# Design review: a minibinder against C. elegans epac-1

A helical leucine, with acidic residues a turn away, sat at the centre of the modelled site on Rap guanine nucleotide exchange factor 1 (epac-1) from Caenorhabditis elegans. A 100-residue minibinder covered this site mainly with helices 1, 3 and 5.

Target sequence: CGYSVMAGKAEKILEYVLETRIDALGDDISELDVFVEDFILTHDAFMPDNTVCNFLKSYYFRTPYRATRDSITDSCTEEVRCKRRVVQFVYVWCSLLRVNFFLNPVTNSFVEELFCHVIDDRKRLGGMEDILTRIGSIR

Starting binder: DPFKLLRKARQYLSEGQHDRALDVLEKALSIDPDDPYVWYFMGWVYRKMGDLEKAAEHFERAVELAPDDELYLKLLARVYEELGRKEEAEKLYERARELE

Computed backbone of the complex, before any changes:
């Protein structure tokens, strides 16, 4: 009943955060975004940590279709952008929760899993160096 | 268990039960009264309640306990701006930038 509606709404909120708020931060994490902070501090009541991590993993591996004439670069750029959004969100997430992020075995193990995915993807995708640096700094 | 208390406070906050969130956070302070993260979180709750003066007081405590913490400096600066204390906010933003 209400739980199912809340779950669908939560995923749309997180997708909005990734595609709008995290993109607006760019590489400058020093600017706080109240909407992102509110989500991170309150999501536990409507989107458990494992559900957030599962959605982030799903989003990380998206390969959005793009109509391009001849450019594999455009397709790779969009794929890398999804990965950058996830890593940036996780960076903000751990920055706001501090030690409590790492004491939580769900979120802590997710960072390790994500790090491994970034390393693997660097082998086949260009433009992953900033992402690797960012996830490495979390560890 | 301070981790469980913080998770419960987050749950109460998301449900709009601000007073209950504060009660739980005060229990967390009884365990460690010098934990700047708990003071920060209480400041956030007061900010959600619209009590910017109490938010500032609690963020000030977090900054006192962790004076070189870039996040806490920026949070206090944000509340000072909302209170119209622009000069004080700018000084805190400058301190935060020096810590980058």
């Amino acid at each position: 009943c209400g739980y199912s509606v809340m779950a669908g709404k939560a995923e749309k909120i997180l997708e909005y955060v990734l595609e709008t708020r995290i993109d607006a931060l760019g590489d400058d994490i020093s600017e706080l975004d109240v909407f992102v902070e509110d989500f991170i501090l309150t999501h536990d009541a409507f989107m458990p940590d494992n559900t957030v991590c599962n959605f982030l993993k799903s989003y990380y591996f998206r390969t959005p279709y793009r109509a391009t004439r001849d450019s594999i670069t455009d397709s790779c750029t969009e794929e890398v952008r999804c990965k950058r959004r996830v890593v940036q969100f996780v960076y903000v997430w751990c920055s706001l929760l501090r030690v409590n992020f790492f004491l939580n075995p769900v979120t802590n193990s997710f960072v390790e899993e994500l790090f491994c995915h970034v390393i693997d993807d660097r082998k086949r995708l260009g433009g992953m160096e900033d992402i690797l640096t960012r996830i490495g700094s979390i560890r | 268990d301070p981790f469980k208390l913080l998770r419960k406070a987050r749950q109460y906050l998301s449900e709009g039960q601000h007073d209950r969130a504060l009660d739980v956070l005060e229990k967390a302070l009884s365990i460690d009264p010098d934990d700047p993260y708990v003071w920060y979180f209480m400041g956030w709750v007061y900010r959600k309640m619209g009590d910017l003066e109490k938010a500032a007081e609690h963020f000030e405590r977090a900054v006192e306990l962790a004076p070189d913490d870039e996040l806490y400096l920026k949070l206090l600066a944000r509340v000072y701006e909302e209170l119209g204390r622009k000069e004080e906010a700018e000084k805190l933003y400058e301190r935060a930038r020096e810590l980058e």

All structures and binding outcomes here were computed, and none was confirmed by experiment. Each step added mutations to the incumbent, the best design up to that point.

## Step 1: Y40W + W44Y

Y40W + W44Y yielded a binder predicted to grip the target far more firmly than the starting design. On helix 3, Y40 had only grazed target L41 and L96, whereas W40 rested against L41. Y44 kept the old tryptophan's contact with target L41, reached E37, and hydrogen-bonded to the side chain and backbone of D38.

The swap plausibly matched a broad ring to the leucine and a hydroxyl to the acid, though neither mutation was tested alone. Both were carried forward.

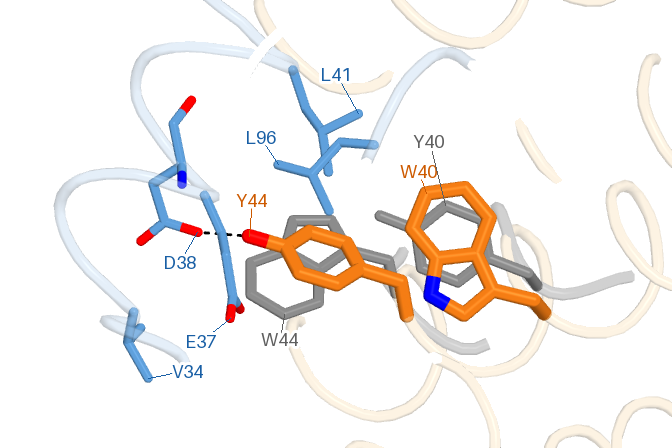
W44Y and Y40W near target E37, D38, L41 and L96, with old side chains in gray, new ones in orange and target residues in blue. In every panel, a dashed line is a polar contact in that particular model; the description keeps to bonds found in a majority of the models.

## Step 2: W40Y + Y44W + L75W

In the computational screen, W40Y + Y44W + L75W was predicted to weaken binding greatly. It undid the swap and enlarged helix 5's L75, which had touched target L32. No reliable bound arrangement emerged, so contacts could not explain the loss. The incumbent stayed.

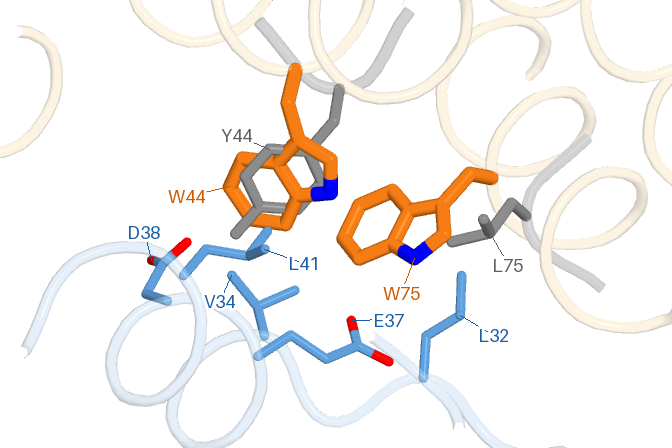
Y44W and L75W with target L32, V34, E37, D38 and L41.

## Step 3: Y72V

The Y72V variant performed far worse than the incumbent in the prediction and was dropped. Both side chains at this helix 5 position only skimmed target R98. Elsewhere, binder R10 lost its hydrogen bond to the target's I40 backbone, and binder L6 met target N100. These small shifts hardly explained the loss; the tyrosine may have supported the binder's own structure.

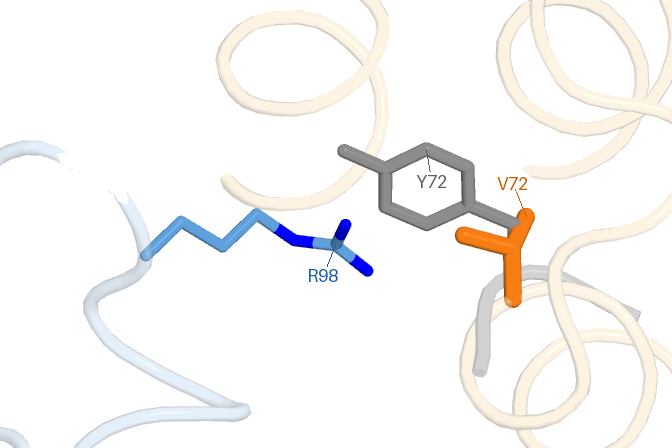
Y72V beside target R98.

## Step 4: F3Y + W40Y + Y44W

The affinity of F3Y + W40Y + Y44W was estimated to be lower than the incumbent's. On helix 1, Y3 kept target N100 but lost L103. Y40 traded packing against target L41 for a hydrogen bond to E37, and W44 bonded to target E37 in place of D38.

Binder R47 gained a salt bridge to target E37, while helix 1 lost packing against target T42 and L97. The new polar contacts apparently could not repay these losses, and nothing was kept.

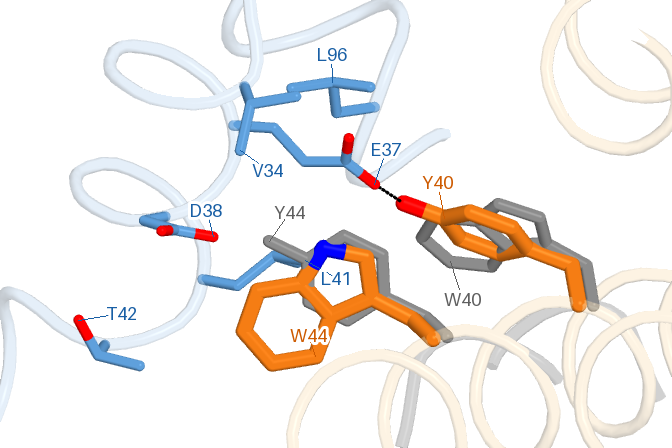
Y44W and W40Y near target E37, D38, L41 and T42.

## Step 5: Y37F + L75F

When Y37F + L75F was introduced, the modelled complex was far tighter. Without the hydroxyl, helix 3's F37 lost its backbone hydrogen bond and packing with target L96 but still lay against L97 and R98. On helix 5, F75 reached target E37 and L96 as well as L32, the leucine's only partner.

Binder L13, L71 and Y72 also gained packing. The larger ring at binder position 75 may have filled space between the target's leucines, but the mutations arrived together. The pair joined the incumbent.

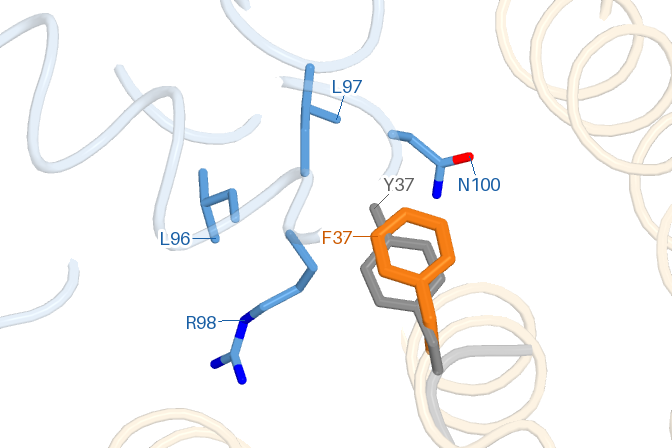
Y37F with target L96, L97, R98 and N100.

## Step 6: F37Y + K48R

For F37Y + K48R, the predicted call was little change in binding. Y37 regained its hydrogen bond to the target's L96 backbone. R48, also on helix 3, kept the lysine's salt bridge to target D38 and added packing there, while the side gains at binder L13, L71 and Y72 disappeared.

The incumbent stood. Tolerance of the returning tyrosine suggested that F75 had driven the previous gain.

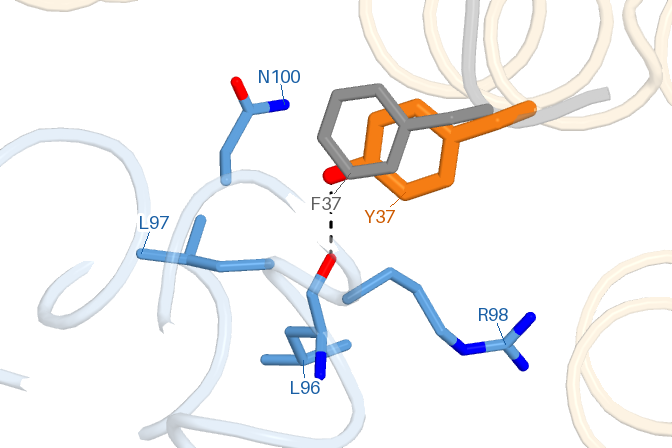
F37Y against target L96, L97, R98 and N100.

## Step 7: L6W + S14G + E94R + E100K

L6W + S14G + E94R + E100K gave a binder expected to grip about as firmly as the incumbent. On helix 1, W6 lay against target L97 and N100, where leucine had only brushed N100, and G14 gave up the serine's contact with target T42. Position 94, on helix 6, had no lasting target contact in either form.

At the binder's end, K100 replaced a like-charge pairing with a salt bridge to target D28. Binder L13 and F41 lost packing, perhaps cancelling the gains. The set was not adopted.

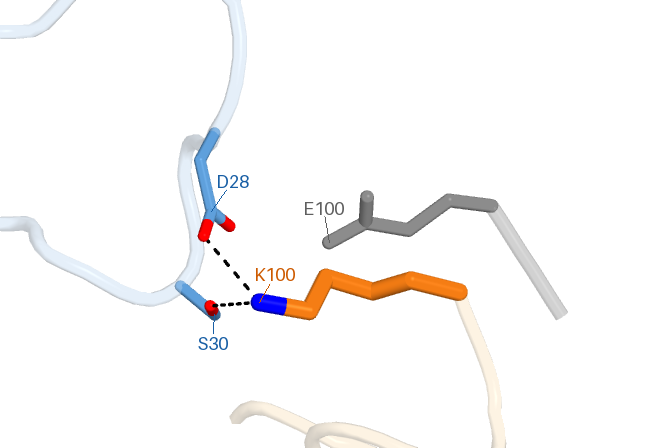
E100K beside target D28 and S30.

## Step 8: L6W + F37Y + K48R + E94R

L6W + F37Y + K48R + E94R was predicted to leave binding essentially unchanged. W6 again reached target L97, Y37 bonded to the target's L96 backbone, R48 paired with target D38, and R94 found no steady partner.

Binder R10 and S14 gained hydrogen bonds, but L13, F41 and Y44 lost packing around target L41 and E37. The exchange appeared even, and the incumbent remained.

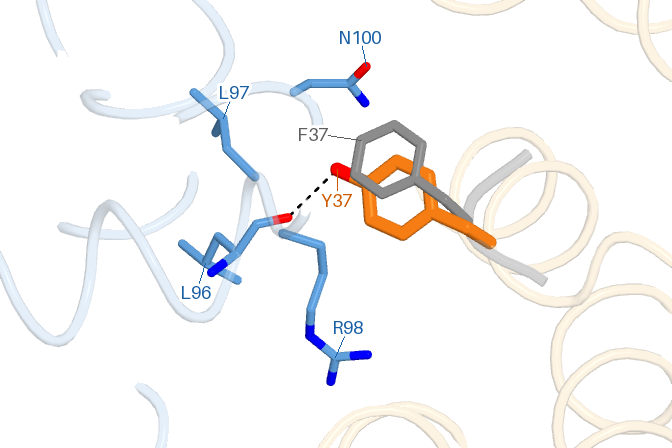
F37Y near target L96, L97, R98 and N100.

## Step 9: L6W

L6W alone performed on par with the incumbent in the model and was not retained. The larger ring turned a glancing contact with target N100 into packing against L97 and N100. Binder R10 and S14 gained polar contacts, while L13, Y44 and L71 lost some packing. This spot seemed to accept bulk without rewarding it.

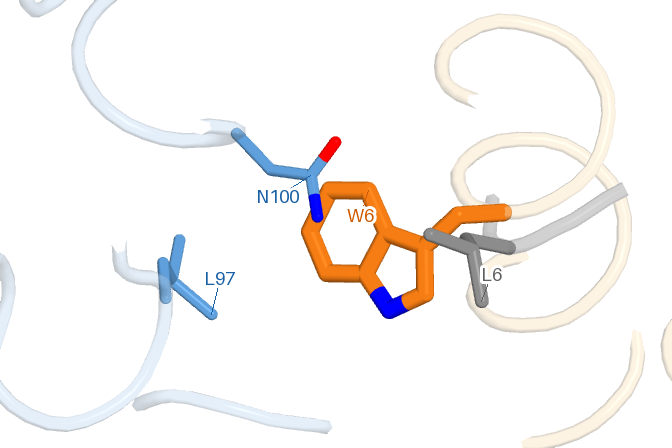
L6W against target L97 and N100.

## Step 10: F37Y + W40Y

The affinity of F37Y + W40Y was estimated to be far below the incumbent's, and the pair was discarded. Y37 recovered its bond to the target's L96 backbone, but Y40 scarcely reached target L41 and L96, both of which W40 had covered.

Since F37Y had been tolerated in other combinations, losing the tryptophan was the likelier cause. A tyrosine ring was probably too small to span the two leucines.

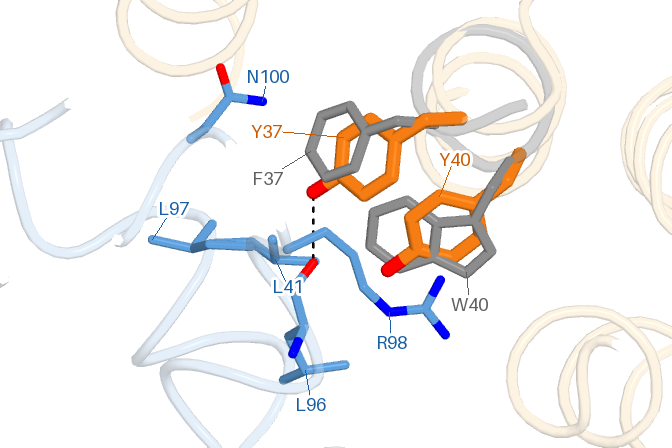
F37Y and W40Y with target L41, L96, L97 and R98.

## Step 11: L6W + S14G + F37Y + K48R + E94R

With L6W + S14G + F37Y + K48R + E94R, the computed complex was slightly tighter, and all five mutations were carried forward. W6 met target L97 and N100, Y37 bonded to the target's L96 backbone, R48 held target D38, and R94 stayed unengaged. G14 only grazed target T42 and A45, where serine had rested against T42.

Only S14G separated this variant from step 8, so glycine may have helped in this setting, although the set containing it in step 7 brought no gain. The contacts offered no clear reason.

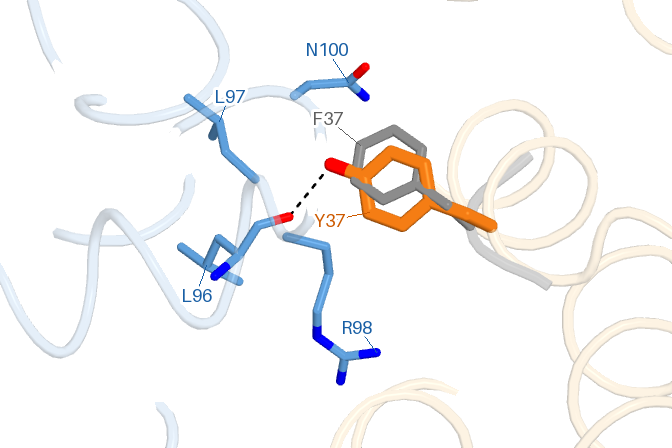
F37Y alongside target L96, L97, R98 and N100.

## Step 12: E100K

The predicted call on E100K was no real effect, so the new incumbent stayed. K100 formed a salt bridge to target D28 and kept the hydrogen bond to S30. Binder K74 gained polar contacts, but W40 and F75 both lost target L96, and F75 also lost L32. An ion pair at a probably mobile chain end may have been worth little, or been offset by the lost packing.

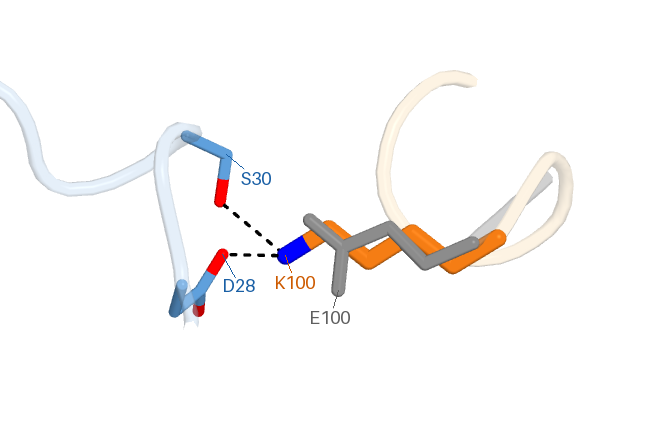
E100K near target D28 and S30.

## Step 13: L71Q + E100K

L71Q + E100K yielded a binder predicted to hold about as firmly as the incumbent. On helix 5, Q71 exchanged the leucine's contact with target R98 for packing and a backbone hydrogen bond at S95. K100 again paired with target D28, while binder Y37 lost packing against target L96. One modest contact seemed to replace another, and neither mutation was kept.

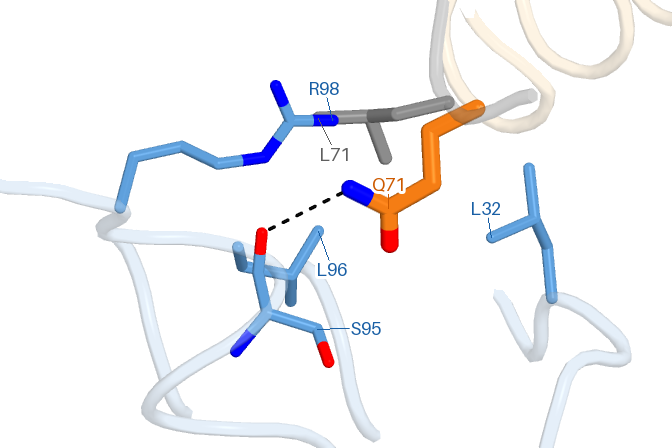
L71Q with target L32, S95, L96 and R98.

## Step 14: L71D + E100L

L71D + E100L was predicted to leave binding about the same, and the incumbent held. D71 replaced packing against target R98 with a salt bridge. L100 removed the like charge near target D28 but lost the hydrogen bond to S30. Binder R10 and K74 gained salt bridges as Y37 and W40 lost packing against target L96, apparently another even trade.

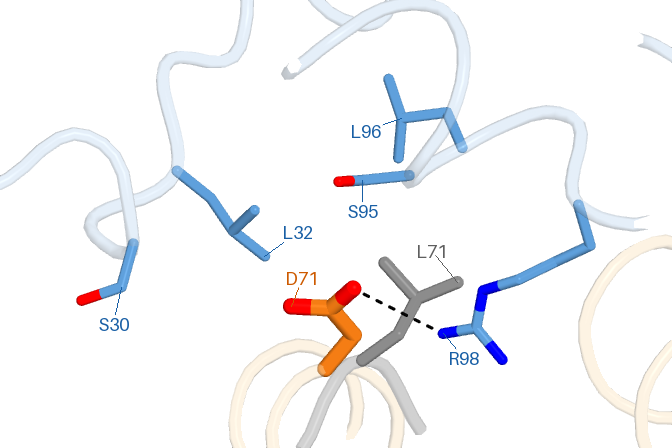
L71D near target S95, L96 and R98.

## The final design

The best design came from step 11 and was predicted to bind far better than the start, with a confidently modelled interface. It carried L6W + S14G + Y40W + W44Y + K48R + L75F + E94R.

Final binder: DPFKLWRKARQYLGEGQHDRALDVLEKALSIDPDDPYVWWFMGYVYRRMGDLEKAAEHFERAVELAPDDELYLKFLARVYEELGRKEEAEKLYRRARELE

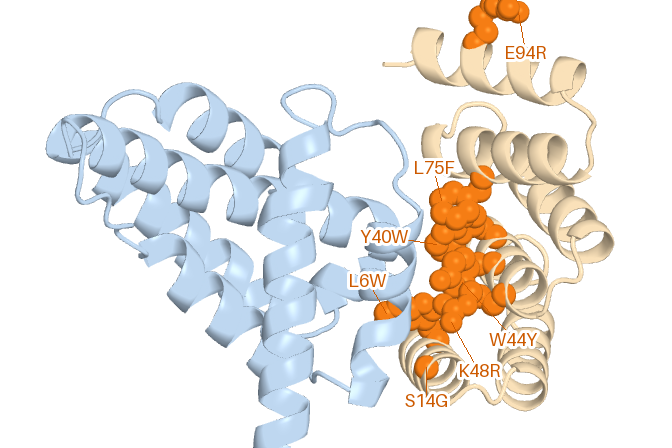
The final complex, with the target in pale blue, the binder in pale orange and side chains changed from the start as orange spheres.

## What this target wants

The predictions favored aromatic cover for target L32, L41 and L96: tryptophan at binder position 40 and phenylalanine at 75, with tyrosine at 44 hydrogen-bonding to target D38. These preferences were inferred from combined mutations. Binder position 37 accepted phenylalanine or tyrosine, and 48 accepted lysine or arginine opposite target D38. Binder R10, D69, K74 and R78 supplied polar contacts but were never varied.

The predictions disfavored valine in place of binder Y72 and every combination that returned position 40 to tyrosine. Tryptophan at 75 remained suspect, though it was never isolated. Extra bulk at binder position 6 and new polar pairings at 71 or 100 brought no clear predicted benefit, so the models favored preserving the aromatic packing over adding salt bridges around it.